# Designing a minibinder against a DUF4188 domain-containing protein

The target is a DUF4188 domain-containing protein from Micrococcales.

Target sequence: MTTPLTHAHTGGVVVFQIGMTVKKPHRPDLWGPVALAMSRMQTELKRNMAQAERGEAEDLGFMGGVNLLGARGPWCVQYWRSVEQLYAYAADPHHAHLPAWRKFNQAARKNPGAVGVWHETYVVAESGIETLYGNGAVVGLGAMAGTVPVAKRGLKAAQRLGSAPDSRVN

Starting binder sequence: DDPSDDDKELMEVLVQFMSSGDDEAAEAKFRQAIKHVSTDSIRKFLQSAASADDPELAEAAQPMLDILDERDRER

In silico complex, binder last:
Amino acid sequence: MTTPLTHAHTGGVVVFQIGMTVKKPHRPDLWGPVALAMSRMQTELKRNMAQAERGEAEDLGFMGGVNLLGARGPWCVQYWRSVEQLYAYAADPHHAHLPAWRKFNQAARKNPGAVGVWHETYVVAESGIETLYGNGAVVGLGAMAGTVPVAKRGLKAAQRLGSAPDSRVN
Amino acid sequence: DDPSDDDKELMEVLVQFMSSGDDEAAEAKFRQAIKHVSTDSIRKFLQSAASADDPELAEAAQPMLDILDERDRER
Repeated sequence: MTTPLTHAHTGGVVVFQIGMTVKKPHRPDLWGPVALAMSRMQTELKRNMAQAERGEAEDLGFMGGVNLLGARGPWCVQYWRSVEQLYAYAADPHHAHLPAWRKFNQAARKNPGAVGVWHETYVVAESGIETLYGNGAVVGLGAMAGTVPVAKRGLKAAQRLGSAPDSRVN
Repeated sequence: DDPSDDDKELMEVLVQFMSSGDDEAAEAKFRQAIKHVSTDSIRKFLQSAASADDPELAEAAQPMLDILDERDRER
């Protein structure tokens, strides 16, 4: 490992995972509306980030996301500044989240064995965050909010857990 | 009615296309991915998506069907 990095982000973070289990992959009429709605939610959030950086829209609190494709279906990992912002987004009828949930309910009623939608929300205090990025493998929180050398937080994982960057170490 | 290996592959292709948006790179990725799946399998799969009781999915599937039609005319 040549130049180990750790996250620069200070404070807590909310990690939100949302995805679907496709039980009948040959039935895109059943799972497709859900997958499309999830994709449109991600597009909306990415657009807001760009607009907010330019001062053209309110910052919804979305920090970024990673799209994954597993053996059972698509999912994404999203990073949010606060759970209040995540819930405000999810509850706002003018955003894509409510239409996505509606499409899941339609698919479930039509064929309850075809699609499952799941999510997991982790509200993580700063003291619960530990990261390491070796040899340029910067992903997740580090990609979204930046990195610092591991010396800023500690050379051992236990030292990094819950630390703030030490401004005396560059 | 059990899914085939082709059905699972087509699901992954469609999800990747939807996740890539409407740019030219997404079309290129889709065209490359479908070279390895039979025309009949792709068409049946896309027609199922286009016939969904969901107007948004039907609209999203049509460009993929158009790409397939274009490919078939070039063969």

All structures and outcomes here are computed predictions, not experimental measurements.

## The outer contacts and helix 3

The first design carries E56→D, in the binder's helix 4, and predicted binding is essentially unchanged. Glutamate forms salt bridges with target R40 and K103, while the shorter aspartate keeps only the one to R40. The second bridge seems dispensable here, but with nothing gained, E56 stays.

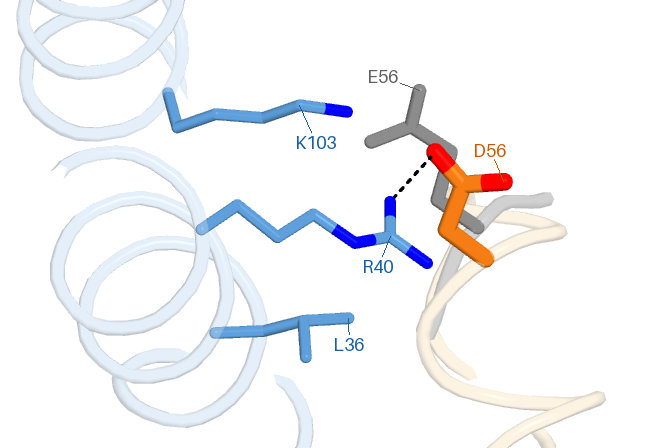
E56→D beside target L36, R40 and K103, with the old side chain gray, the new one orange and target residues blue. These views use one predicted model apiece and draw its polar contacts as dashes; the discussion ignores those that don't recur across predictions.

P3→K, at the start of helix 1, ranks far lower than the starting design. The proline rests against target P25 and H26, whereas the lysine variant cannot be placed reliably on the target. A compact, rigid ring may suit this spot better than a flexible, charged chain, and proline may also help start the helix.

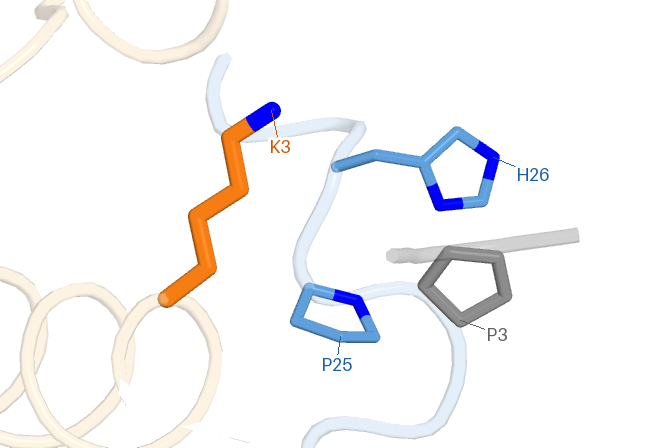
P3→K laid onto the earlier design's pose, near target P25 and H26.

The pair E12→Y + A52→R is predicted to diminish binding. In helix 1, tyrosine keeps the glutamate's contact with target L69, adds G73 and P74, and hydrogen bonds to the backbone of G70 and G73. In the loop after helix 3, however, arginine loses the alanine's contact with target D29, despite its complementary charge. The binder repositions and its F45 leaves target W31. More contacts at one site do not ensure a better design, though neither mutation can be blamed alone.

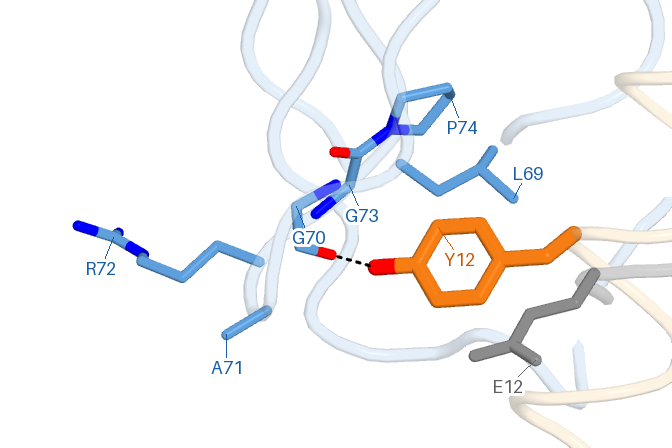
E12→Y beside the target stretch from L69 to P74.

F45→Y + L57→I also ranks lower. In helix 3, phenylalanine touches target P28 and W31, but tyrosine retains only P28. In helix 4, leucine lies against target G32 and P33, while the β-branched isoleucine merely grazes L36. The binder shifts, and helix 1 gives up contacts with target V22, P25 and H26. Either mutation could be responsible.

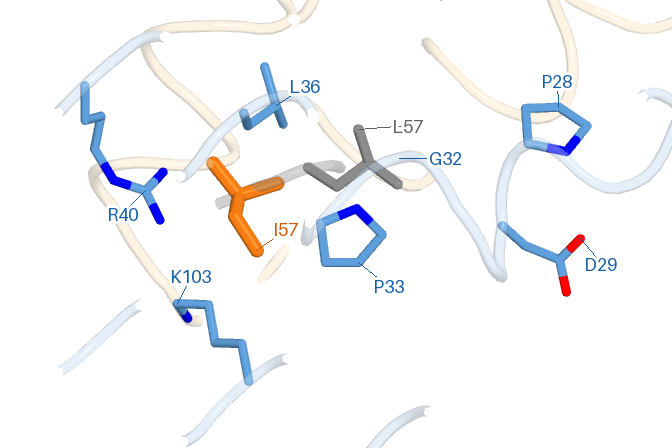
L57→I near target G32, P33 and L36.

With F45→W + A49→R, predicted binding is sharply reduced. Both original helix 3 residues contact target P28, and the variant has no dependable binding position. Two larger side chains may crowd this patch, but their effects cannot be separated.

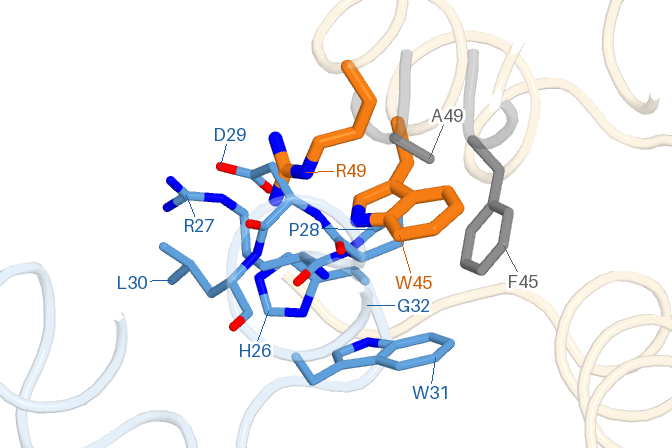
F45→W + A49→R laid onto the earlier design's pose, beside target residues H26 to G32.

A52→L is predicted to be severely damaging. The loop alanine sits against target D29, and with leucine the complex is no longer modelled with confidence. A bulky hydrophobic group probably fits poorly beside that carboxylate. The starting sequence remains the best design so far.

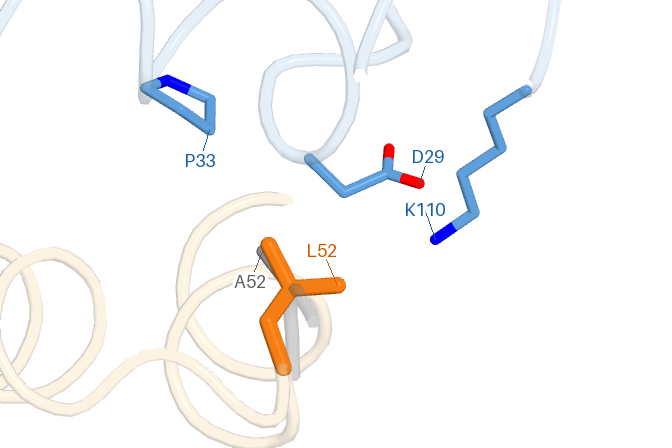
A52→L laid onto the earlier design's pose, near target D29, P33 and K110.

## Around target W31 and the neighboring loops

L14→M, in helix 1, is predicted to boost binding. Both residues contact target W31, so no new partner explains the gain. Unbranched, flexible methionine may simply mold better to the indole ring. This becomes the best design so far, and M14 is carried forward.

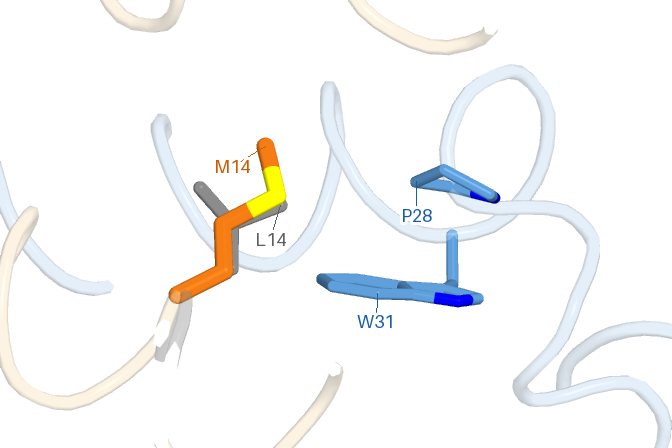
L14→M beside target P28 and W31.

F45→Y, now on its own, ranks far below the M14 design. Tyrosine again loses target W31, this time touching H26 and P28. The binder moves, pulling its P3, D7 and K8 away from their partners in the target's P25–H26 loop. The only chemical difference is a hydroxyl, which suggests that this site has little room for a polar tip on the ring.

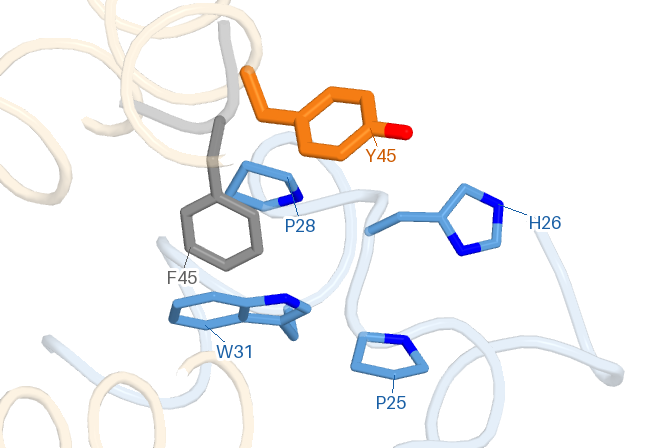
F45→Y among target P25, H26, P28 and W31.

S48→A, in helix 3, is predicted to be tolerated, ranking about level with the best design so far. Alanine keeps the contact with target P28 but cannot make the serine's hydrogen bond to D29. That bond apparently contributes little. The mutation is not kept.

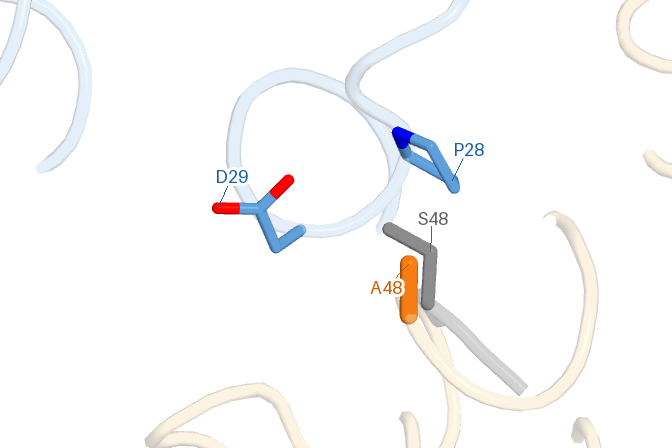
S48→A next to target P28 and D29.

For D1→H + D54→L, the prediction is much weaker binding. The binder's N-terminal aspartate hydrogen bonds to target H26, while histidine finds no lasting partner. In the loop before helix 4, leucine retains target P33 and adds D29, but forfeits the aspartate's salt bridge to K103. The binder also slides out of position. Losing polar anchors at two separate sites may explain this, though the share of each is unknown.

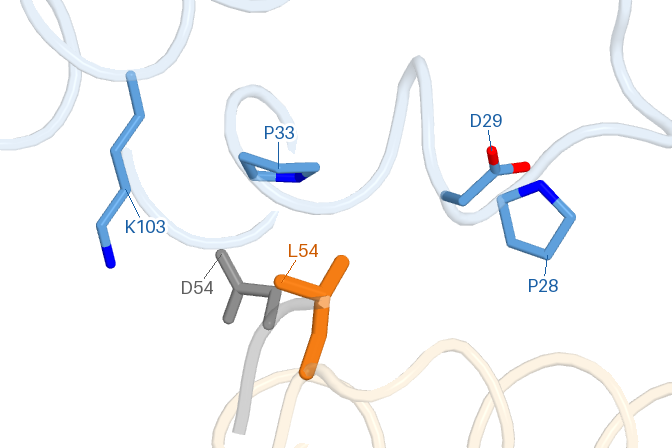
D54→L near target D29, P33 and K103.

## The ends of helix 1 and the P28 patch

S19→F, at the far end of helix 1, leaves predicted binding about the same. Serine only brushes target S39 and N67, whereas phenylalanine settles among M38, S39, N67, P74 and C76. Meanwhile, binder M18 loses its backbone hydrogen bond to target S39, which may offset the added packing. The M14 design remains the best so far.

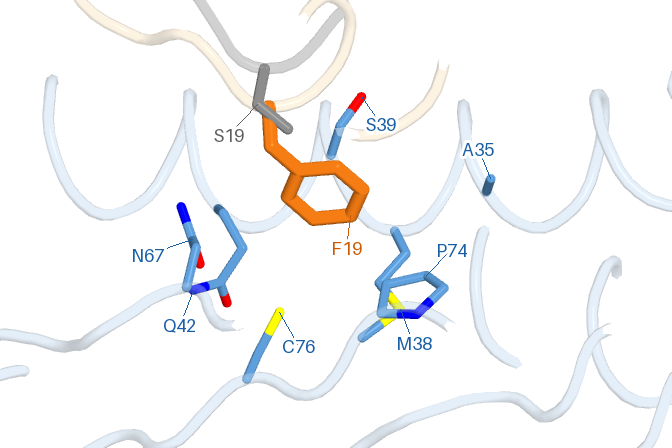
S19→F among target M38, S39, N67, P74 and C76.

S4→E + S19→F is predicted to bind more tightly than the M14 design. The phenylalanine occupies the same site and now also reaches target A35. The hydrogen bond from binder M18 survives, although binder P3 and S48 lose contact with target P25 and P28, respectively. Neither serine nor glutamate at position 4 touches the target consistently, so the contacts do not explain why the pair outperforms S19→F alone. A negative charge near the N-terminus may stabilize helix 1. Both mutations are carried forward in the new best design so far.

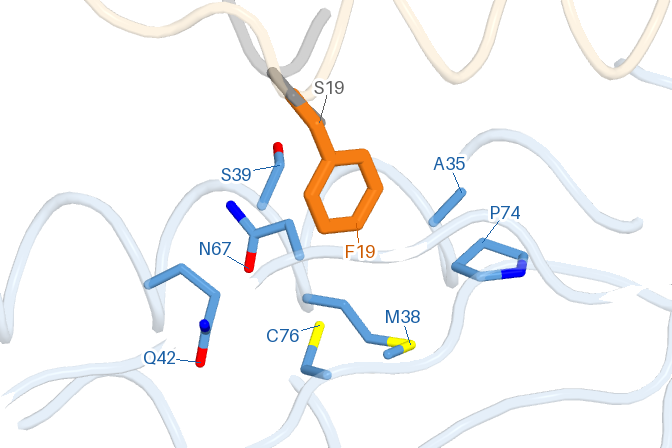
S19→F in the paired design, among target A35, M38, S39, N67, P74 and C76.

A49→R + D53→E ranks far lower. Arginine still touches target P28, as alanine does, while glutamate in the binder loop loses the aspartate's faint contact with target K110. The binder reorients, separating its D7 from target P25 and H26 and its M11 from W31. Both designs containing R49 fare badly, which hints at a size limit, but each includes a second mutation.

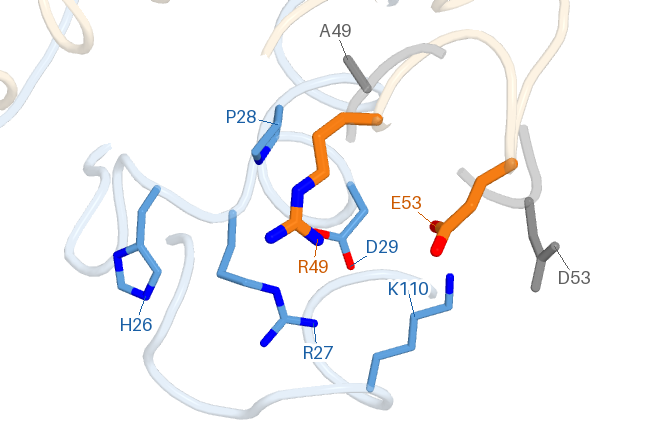
A49→R + D53→E near target P28, D29 and K110.

D7→G, in helix 1, is predicted to diminish binding greatly. Aspartate lies against target P25 and H26, which glycine hardly reaches. The binder settles differently, with its V15 and F45 both leaving target W31. Glycine removes the side chain and also tends to destabilize helices, and either effect could matter.

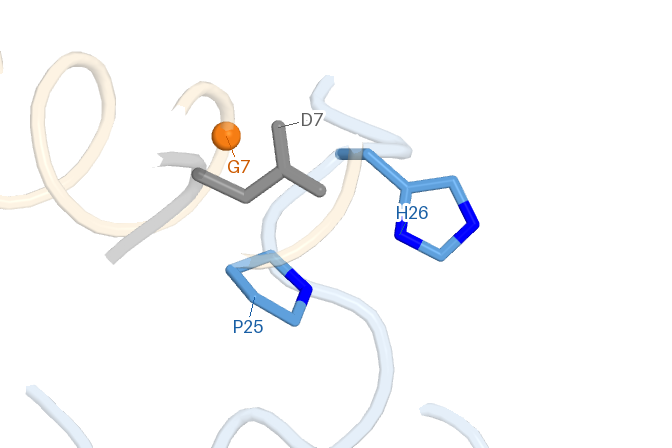
D7→G beside target P25 and H26.

## The faces of helices 1, 3 and 4

With V15→L, in helix 1, predicted binding is improved. Valine contacts target W31, L69 and P74, while leucine keeps W31 and P74 and trades L69 for G73. Nearby, binder K8 and M11 gain target A71, and binder E12 moves from L69 to G70. The longer, more helix-friendly side chain seems to seat the helix better against this target loop. L15 joins the best design so far.

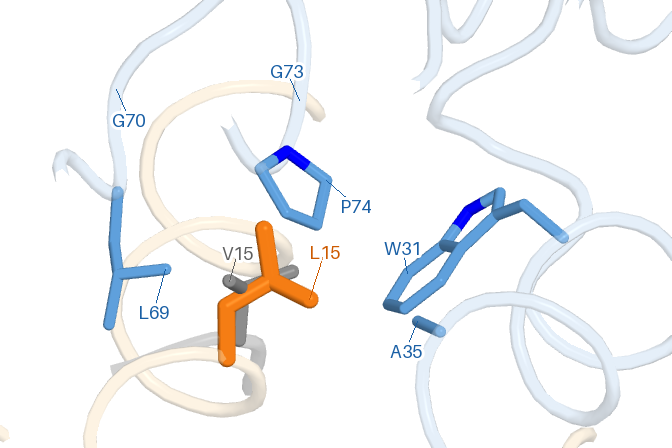
V15→L among target W31, L69, G70, G73 and P74.

E4→Y ranks about the same as the L15 design. Glutamate only skims target P25, while tyrosine makes fuller contact with P25 and H26. This brings no predicted gain, and it shows that position 4 need not be acidic in this background. E4 stays.

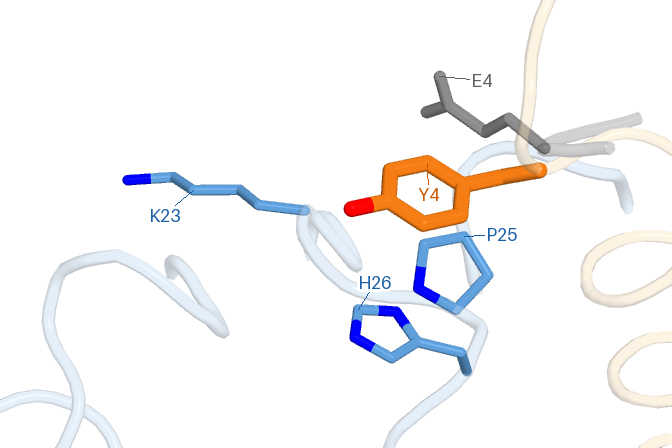
E4→Y near target K23, P25 and H26.

G21→S + A60→S is predicted to be highly damaging. In the loop after helix 1, serine loses the glycine's marginal contact with target T43. In helix 4, alanine's packing against target L36 gives way to glancing contacts with L36 and R40. Binder M11 and E12 also lose their hold on the target's G70–A71 segment. The loop may need glycine's flexibility, or L36 may prefer a nonpolar neighbor, and this pair cannot distinguish the two.

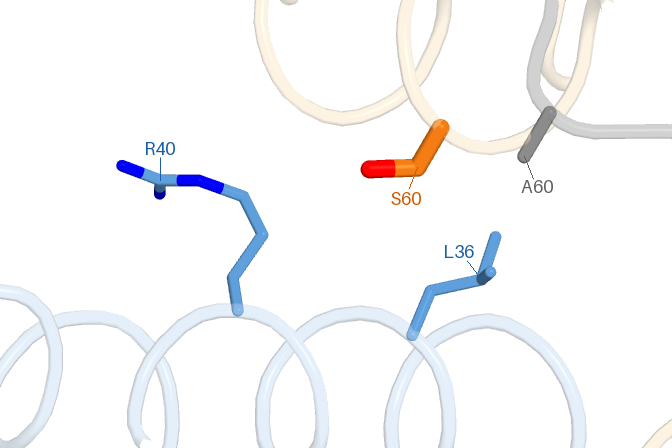
A60→S beside target L36 and R40.

F45→I + A60→L is predicted to bind more weakly than the L15 design. Phenylalanine here spans target P25, H26, P28 and W31, while isoleucine reaches only H26 and P28. Leucine, although larger than alanine, makes less contact with target L36. Salt bridges from binder D22 to target R47 and from binder E56 to target K103 also disappear. Hydrophobicity without the matching shape seems insufficient, though neither mutation is isolated.

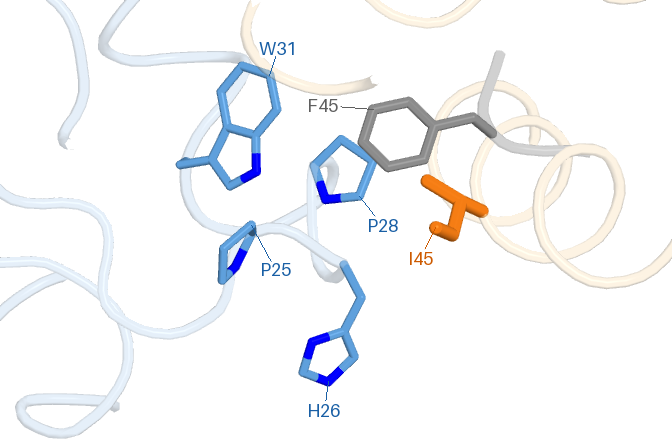
F45→I among target P25, H26, P28 and W31.

## What the target wants from a binder

The best design overall carries S4→E + L14→M + V15→L + S19→F. It ranks far above the start, and its interface is predicted with confidence.

Final binder sequence: DDPEDDDKELMEVMLQFMFSGDDEAAEAKFRQAIKHVSTDSIRKFLQSAASADDPELAEAAQPMLDILDERDRER

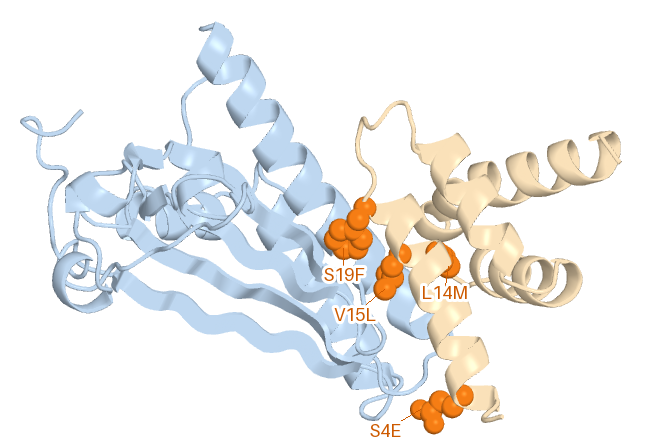
The final complex, with the target pale blue, the binder pale orange and the side chains that differ from the start shown as orange spheres.

The predictions favor a hydrophobic cluster around target W31, built from binder M11, M14, L15 and F45. Methionine is preferred to leucine at position 14, and leucine to valine at 15. Phenylalanine is the best residue tried at 45, where even tyrosine is heavily penalized. Further along helix 1, M18 meets target A35 and L36, and F19 covers the patch around M38, N67 and P74, although its predicted benefit appears only together with E4.

Beside target P28, D29 and L36, the predictions favor keeping alanine at binder positions 49, 52 and 60, with single-mutation evidence only for 52. Binder L57 lies against target G32 and P33. Near target P25 and H26, the binder's P3 and D7 are worth preserving, while position 4 accepts either glutamate or tyrosine.

At the rim, acidic binder residues D22, D54 and E56 pair with target R47, K103 and R40. Some polar contacts appear expendable, including those from binder S48 to target D29 and from binder E56 to target K103. The predictions argue against bulk at the alanine sites, glycine at position 7, and mutations that add local contacts while pulling the binder away from target W31 or the P25–H26 loop.